# Reading a nanobody interface with a SpoVT-AbrB domain protein

The starting design is a nanobody that sits against its target using all three binding loops, CDR1, CDR2 and CDR3, plus a little framework. The target is a SpoVT-AbrB domain-containing protein from Bacteroidota.

Target sequence: MKIRIKGNSLRYRLTKSDVAKLGSEGFLEERSGFVGKTLVYAIETINGDVLSADYIGDRIVLSIPKTMVDELNNTERVGFNDLNGPVSLLIEKDFTCLDNVEEDQSDNFPNPSLNK

Starting nanobody: QVQLVESGGGLVQPGGSLRLSCAASGFSIDDFLVIRLGWFRQAPGQGLEAVAAIDSFDDDTYYADSVKGRFTISRDNSKNTLYLQMNSLRAEDTAVYYCAARLLTDDNTYSLYDYWGQGTLVTVSS

This is the structural model for those sequences.
């Protein structure tokens, strides 16, 4: 799972295993350990219909409706956004690139542009 | 209204260079919802080939093996323009070149890219 913060925007990028785990367990988290402090970035499923995010203590949490998670698991949908909240939100699948990179991409989704 | 307009194609000798431009309008190429910007080509009687892309998540650039080391994708956000620098051109690089954009919208379809330019012809004559 990858996170990117740029200004007042928050992006999550999920591999195949990430989306499957989120669907089956309803929760994902990763940790970045600093001296004396750990940053946690997480995703949790909710029963609502609105994508939202919060920053509480050392935790960044994206709350995603179960219906959106099910759509990510069961369809070719790329992702979801929410531009109406206090922080602009994007959650998307992590797709394979056009050529070789240093990153292991075996768990990435097939890049749709490769089949055009 | 989203538009992409390619320019800079033409006739060039083998080993020569060209720079293609793709002027974007109706969106900013550094917009939060831009997933990918890319270049494709279609040689006569061939299908589309993906040439290069910028992944907006990590700003990494990606190249087809056939052009790696010879072509460079870049963008100028102040001019809202995507570029393809093509060096060491070969006869097999002769094609119509298209720029394309993938945006994240509520209308996410099975399509690879949502928006395409009209193309610019590159001819490499030996």
């Amino acid at each position: 799972m990858k996170i990117r913060i740029k200004g007042n925007s928050l992006r999550y990028r999920l591999t195949k295993s990430d989306v499957a785990k989120l669907g089956s367990e309803g929760f994902l988290e990763e940790r970045s350990g600093f001296v004396g402090k750990t940053l946690v970035y997480a995703i949790e499923t909710i029963n609502g219909d609105v994508l939202s995010a919060d920053y509480i203590g050392d935790r960044i949490v994206l709350s995603i409706p179960k219906t959106m998670v099910d759509e990510l698991n069961n369809t070719e949908r790329v992702g979801f956004n929410d531009l109406n909240g206090p922080v602009s939100l994007l959650i998307e699948k992590d797709f394979t690139c056009l050529d070789n990179v240093e990153e292991d991409q075996s768990d990435n989704f097939p890049n749709p542009s490769l089949n055009k | 209204q989203v538009q992409l307009v390619e320019s800079g194609g033409g006739l060039v000798q083998p080993g020569g260079s060209l720079r293609l431009s793709c002027a974007a309008s109706g969106f900013s190429i550094d917009d939060f919802l831009v997933i990918r910007l890319g270049w494709f080509r279609q040689a006569p009687g061939q299908g589309l080939e993906a040439v290069a892309a910028i992944d907006s998540f990590d700003d990494d650039t990606y190249y087809a093996d056939s052009v790696k080391g010879r072509f460079t994708i870049s963008r100028d956000n102040s001019k809202n323009t995507l570029y393809l620098q093509m060096n060491s051109l070969r006869a097999e690089d002769t094609a119509v070149y298209y720029c394309a954009a993938r945006l994240l919208t509520d209308d996410n379809t099975y399509s690879l890219y949502d928006y395409w330019g009209q193309g610019t012809l590159v001819t490499v004559s030996s």

All structures and outcomes here are a model's predictions, plausible but untested by experiment. Numbering runs sequentially along each chain and follows no antibody scheme.

In CDR1, Phe32 lies against the target's Ser9, Arg11, Leu83 and Ser88 to Leu90, while Leu33 meets target Asn81 and Leu83. In CDR2, Phe57 covers target Lys2, Ile3, Arg4, Arg11 and Arg13, and Tyr62 rests on target Cys97, Leu98 and Val101. CDR3 places Leu104 against target Val78 to Phe80 and Leu90.

Each trial mutates the best design so far, called the reference, and is compared with it.

## The hydrophobic contacts of the loops

Trial 1: What do Asp30Ser, Phe32Val and Tyr113Asp do together?

Result: The modelled interaction gets much weaker, and the nanobody cannot be placed reliably. Asp30 and Tyr113 have little contact with the target in the reference, so the likeliest cost is trading the broad Phe32 ring for a small valine.

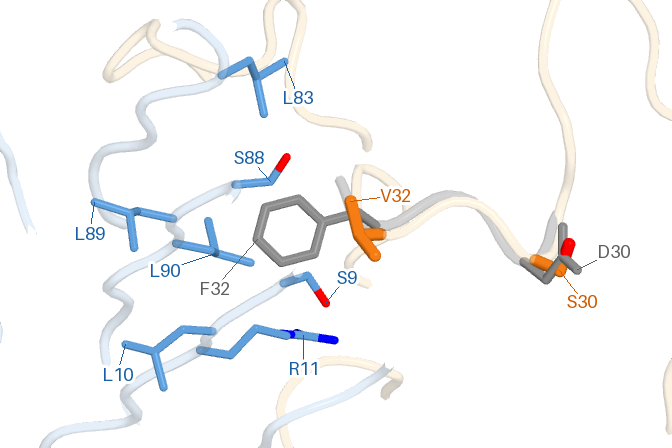
Phe32Val and Asp30Ser, laid onto the reference pose near target Ser9, Arg11, Leu83 and Leu90, with old side chains gray, new ones orange and target residues blue. Dashes in these pictures mark polar contacts in a single prediction; the text follows the consensus of the predictions, so the two can differ.

Trial 2: How does the design respond to Phe32Asp, Arg36Ala and Leu104Val?

Result: It is expected to be a weaker binder, with no dependable pose. Alanine removes a positive charge near target Arg13, but any relief is probably outweighed by losing the Phe32 ring and shortening Leu104.

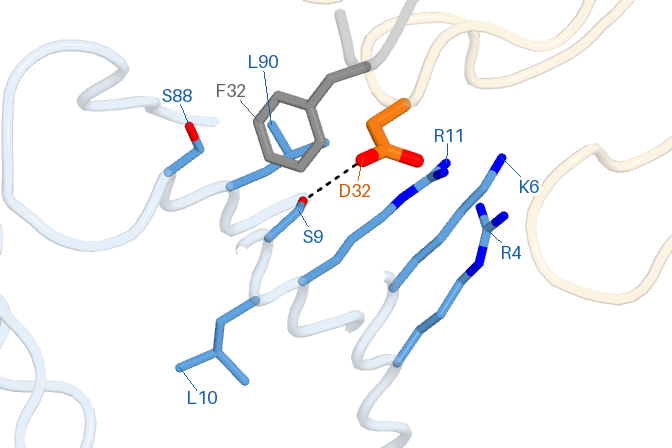
Phe32Asp beside target Ser9, Arg11, Ser88 and Leu90.

Trial 3: What about Asp58Pro with Tyr62Trp?

Result: The predicted effect is strongly negative, and no clear pose emerges. Asp58 only grazes target Arg4, but proline could distort the backbone beside Phe57. Tryptophan may also fit less well around target Cys97 and Leu98.

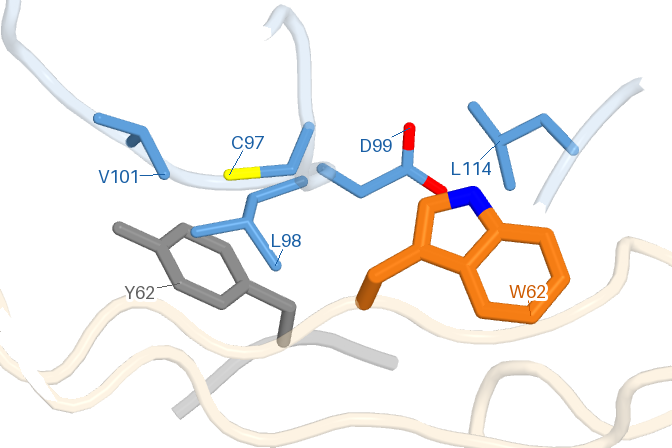
Tyr62Trp near target Cys97, Leu98 and Val101.

## Around the target's arginines

Trial 4: What happens with Arg36Ser and Arg102Met?

Result: The modelled interaction gets stronger, and this variant becomes the reference. Ser36 makes no lasting contact, but the like-charge pairing with target Arg13 is gone. Met102 packs against target Val78, which arginine hardly reached, and a flexible nonpolar chain is a plausible partner for valine.

Elsewhere, Ile35 meets target Leu90, and Leu104 and Thr109 gain backbone hydrogen bonds to target Asn81 and Val78, respectively. Asp59 loses its salt bridge to target Arg4. Neither mutation can be credited alone.

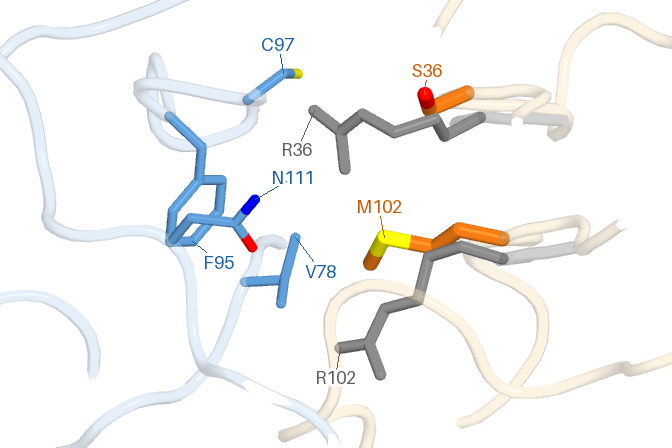
Arg36Ser and Arg102Met with target Val78, Phe95, Cys97 and Asn111.

Trial 5: How do Val34Gln, Phe57Asp and Thr105Leu fare?

Result: They are predicted to be very harmful, leaving the pose uncertain. Val34 and Thr105 only brush the target, so suspicion falls on Phe57. Aspartate looks like a match for a basic patch, but arginine and lysine also offer long side chains for a ring to lie against.

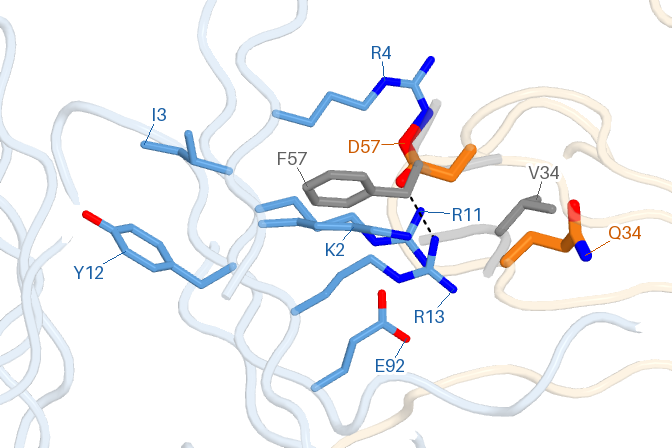
Phe57Asp and Val34Gln near target Lys2, Arg4, Arg11 and Arg13.

Trial 6: And if Phe57Asp comes with Asp55Glu?

Result: This variant is expected to be a far weaker binder, and it has no trustworthy pose. Glutamate keeps the charge that Asp55 uses in a salt bridge with target Arg13, though its length may spoil the geometry. The missing ring is the common thread with trial 5.

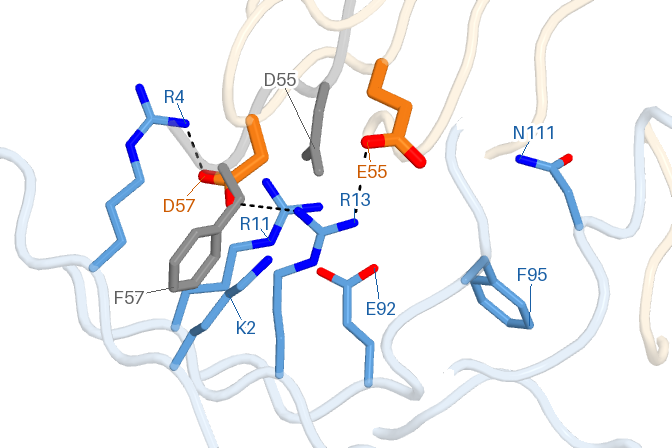
Phe57Asp and Asp55Glu beside target Arg4, Arg11 and Arg13.

## Across the target's loops and strands

Trial 7: What comes of Tyr62Trp and Ser111Trp?

Result: The predicted effect is negative. Trp62 keeps target Leu98 but exchanges Cys97 for Leu114. Where serine made scant contact, Trp111 reaches target Val78, Lys93, Phe95 and Pro112 and forms a backbone hydrogen bond to Ser113. Meanwhile, the binder's Met102 loses target Val78, suggesting that the added bulk displaces useful packing.

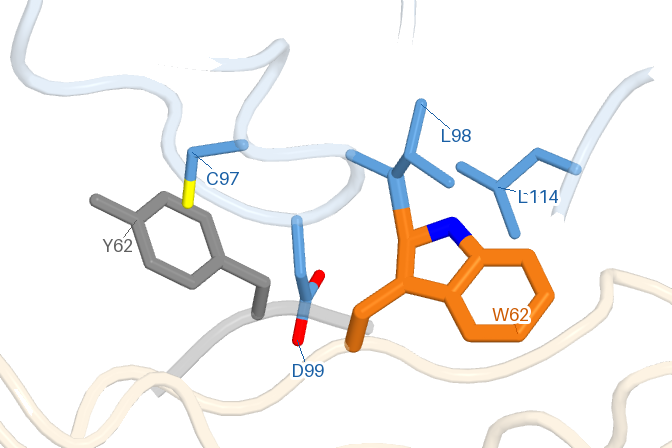
Tyr62Trp with target Cys97, Leu98 and Leu114.

Trial 8: Where do Phe32Asp, Met102Arg and Leu104Arg lead?

Result: The modelled interaction becomes far weaker, with no reliable placement. Each mutation puts a charge where a nonpolar side chain rested on the target, around Val78, Leu83 or Leu90. Burying charges on such surfaces is probably costly.

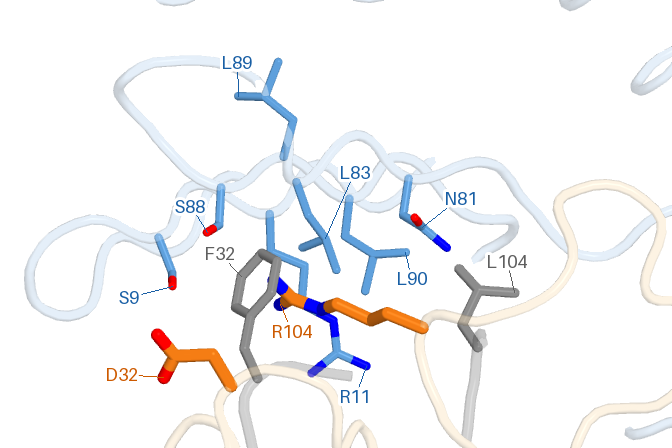
Leu104Arg and Phe32Asp near target Arg11, Asn81, Leu83 and Leu90.

Trial 9: What is the effect of Leu33Thr, Phe57Gln and Tyr62Met?

Result: A much weaker binder is expected, and its pose is unresolved. The mutations shorten the side chain facing target Leu83 and remove the rings on the basic patch and on target Leu98. Lost packing is a reasonable explanation, though the blame cannot be divided.

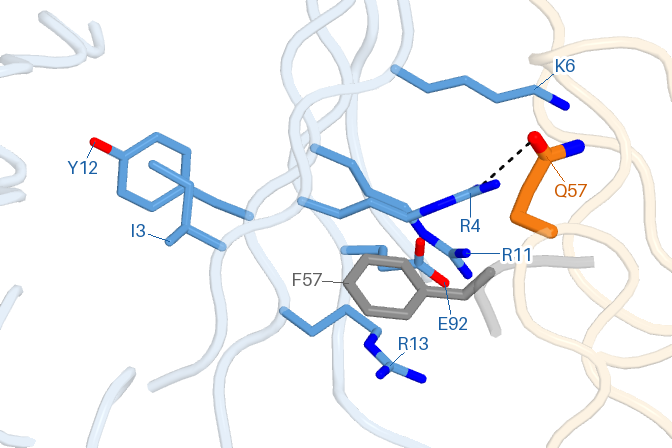
Phe57Gln beside target Ile3, Arg4, Arg11 and Arg13.

## Where CDR1 and CDR2 meet the target

Trial 10: How do Ile35Tyr and Ser56Gly change things?

Result: The pair is predicted to be helpful and is carried into the reference. Ile35 touched target Leu90 and Glu92. Tyr35 lies against target Arg13, Val78, Glu92 and Phe95 and hydrogen-bonds to the backbone of Lys93 and Phe95. A ring tipped with a hydroxyl seems well suited to this partly polar site.

Gly56 gives up serine's side-chain hydrogen bond to target Arg11 but keeps the backbone bonds to Arg4 and Arg11. The binder's Phe32 and Val34 also gain backbone bonds to target Arg11, so the benefit may be spread across both loops.

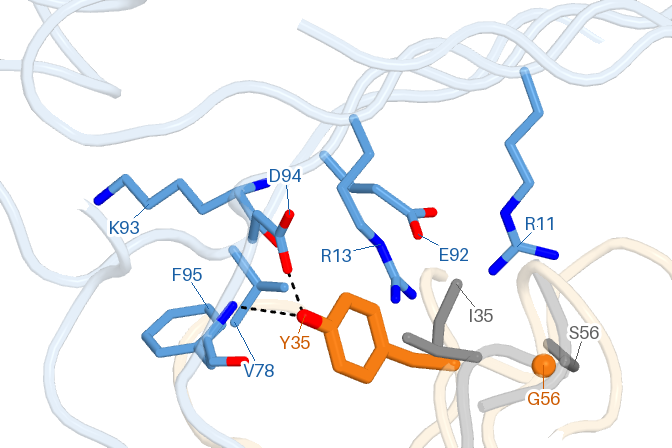
Ile35Tyr and Ser56Gly with target Arg11, Arg13, Glu92, Lys93 and Phe95.

Trial 11: What do Phe57Asp and Leu112Asn do in this setting?

Result: Their predicted effect is strongly negative. The pose shifts, and Asp57 forms salt bridges with target Arg4 and Arg11 while losing Lys2, Ile3 and Arg13. Asn112 retains target Asn111 but loses Phe95 and Pro112. The new charge pairs apparently cannot make up for the packing given away.

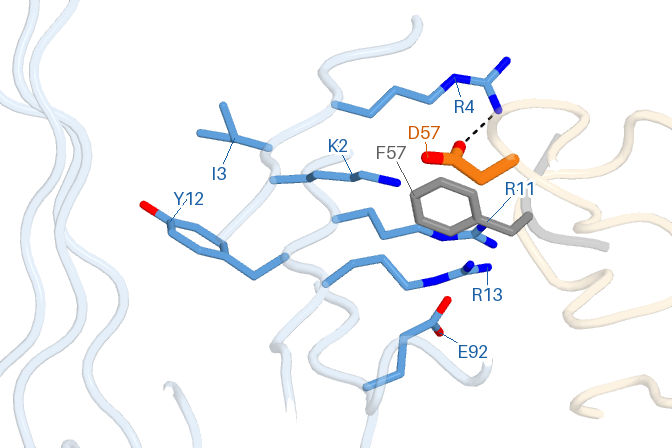
Phe57Asp among target Lys2, Ile3, Arg4, Arg11 and Arg13.

## The surface shared by CDR1 and CDR3

Trial 12: How does Leu33Asp with Leu104Tyr compare?

Result: The modelled interaction gets weaker. Asp33 loses target Leu83 and scarcely reaches Asn81. Tyr104 keeps leucine's packing partners and hydrogen-bonds to target Glu92, but drops the backbone bond to Asn81. Although new hydrogen bonds appear elsewhere, Tyr35 and Met102 both lose target Val78, perhaps crowded by the larger ring.

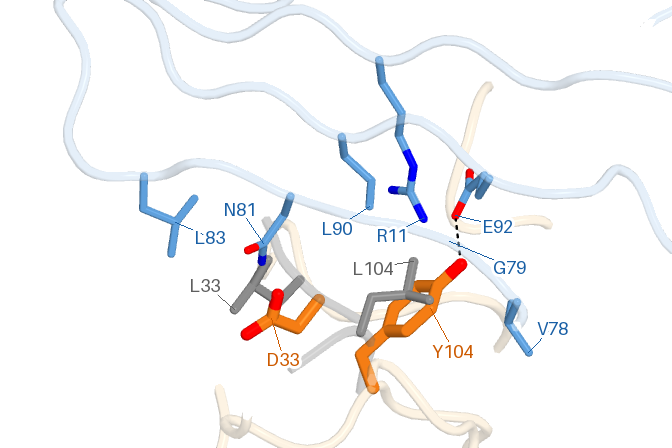
Leu104Tyr and Leu33Asp near target Val78, Asn81, Leu83 and Glu92.

Trial 13: What follows from Tyr35His, Thr109Ser and Tyr113Phe?

Result: The combination is predicted to be very harmful, and no convincing pose is found. Histidine probably cannot span the distance to the target backbone that Tyr35 bonds with. The contacts of Thr109 with target Arg77 and of Tyr113 with target Ser113 may suffer too.

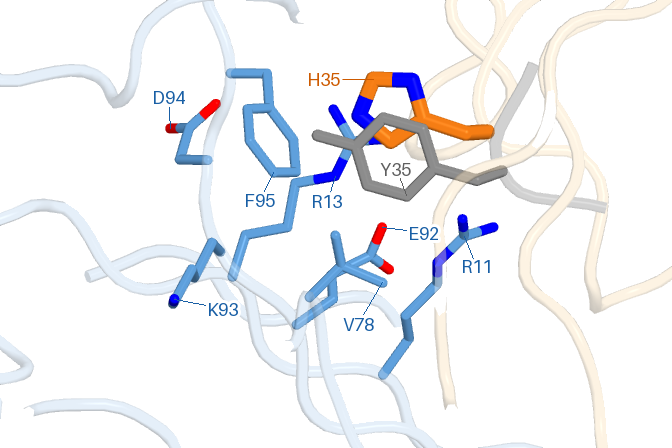
Tyr35His beside target Arg13, Glu92, Lys93 and Phe95.

Trial 14: What about Tyr35Trp, Thr105Arg and Leu112Phe?

Result: This design is expected to be a weaker binder. In a shifted pose, Trp35 keeps the hydrogen bond to target Lys93 but loses the one to Phe95, and exchanges Arg13 for Pro112 as a packing partner. Phe112 holds only target Pro112, and position 105 remains peripheral. The larger rings appear to fit less neatly.

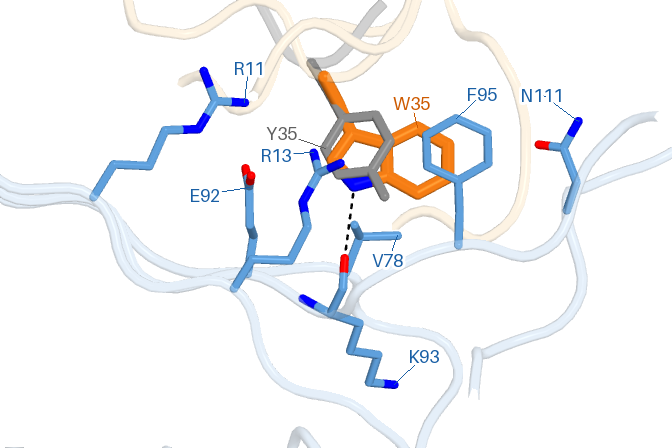
Tyr35Trp with target Val78, Glu92, Lys93 and Phe95.

Trial 15: How do Phe32Glu, Met102Arg and Ser111Gly play out?

Result: The modelled interaction gets much weaker. Glu32 keeps the backbone bond to target Arg11 and hydrogen-bonds to Ser88, but all the ring's packing disappears. Arg102 and the unchanged Leu104 stop packing against target Val78, while Gly111, like serine, hardly touches it. Lost nonpolar contact is the likely cause.

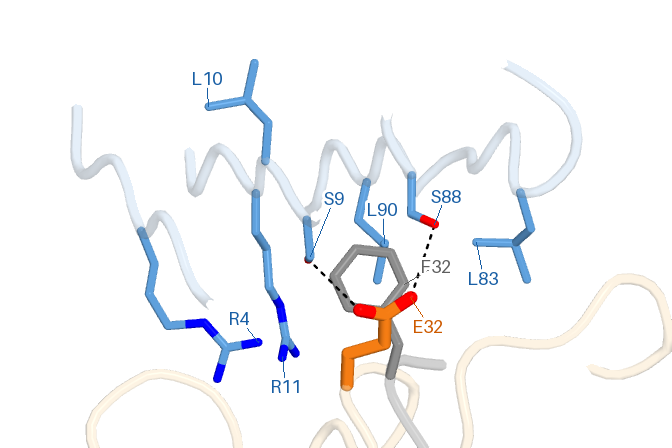
Phe32Glu near target Ser9, Arg11, Leu83, Ser88 and Leu90.

Trial 16: What happens with Ser36Arg, Leu104Ile and Ser111Gly?

Result: The predicted effect is positive, and all three mutations enter the reference. Ile104 keeps leucine's contacts and adds target Gly79 and Phe80. Gly111 forms a backbone-to-backbone hydrogen bond with target Glu76, possibly aided by glycine's flexibility, while Leu112 loses target Asn111.

Arg36 is again close to target Arg13, but now hydrogen-bonds to the backbone of target Phe95 and Thr96 and rests on Cys97. Both its removal and its return accompany predicted gains, so its value may depend on its neighbors.

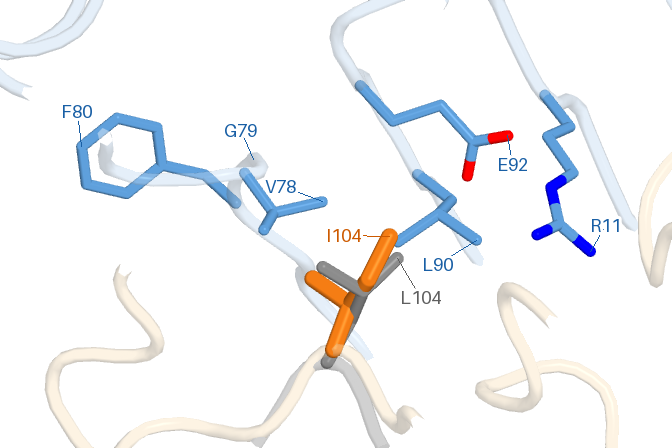
Leu104Ile beside target Val78, Gly79, Phe80, Leu90 and Glu92.

## The whole interface

The design from trial 16 is the best of the series. It differs from the start by Ile35Tyr, Ser56Gly, Arg102Met, Leu104Ile and Ser111Gly. It is expected to be a much stronger binder, although confidence in its modelled interface is only moderate.

Final nanobody: QVQLVESGGGLVQPGGSLRLSCAASGFSIDDFLVYRLGWFRQAPGQGLEAVAAIDGFDDDTYYADSVKGRFTISRDNSKNTLYLQMNSLRAEDTAVYYCAAMLITDDNTYGLYDYWGQGTLVTVSS

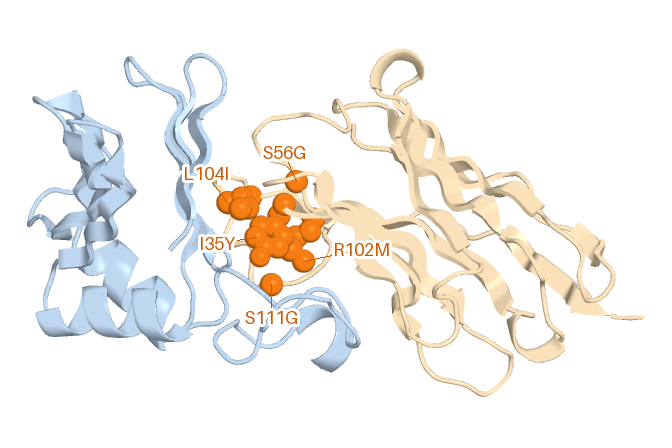
The final complex, with the target pale blue, the binder pale orange and side chains that differ from the start as orange spheres.

Because every trial combines mutations, lessons about single positions are inferences. The predictions favor aromatic anchors on the binder: Phe32 on the patch around target Leu83 and Leu90, Phe57 across the target's arginines, and Tyr35 reaching the backbone of target Lys93 and Phe95.

Around them, they favor medium-sized nonpolar side chains at binder positions 33, 102, 104 and 112, with Tyr62 on target Leu98 and Asp55 paired with target Arg13. Glycine serves at positions 56 and 111, where the backbone does the bonding.

The predictions argue against replacing the anchoring rings with small or charged residues, even opposite a complementary charge. They also disfavor charges on the nonpolar patches, and extra bulk that disturbs the packing around target Val78.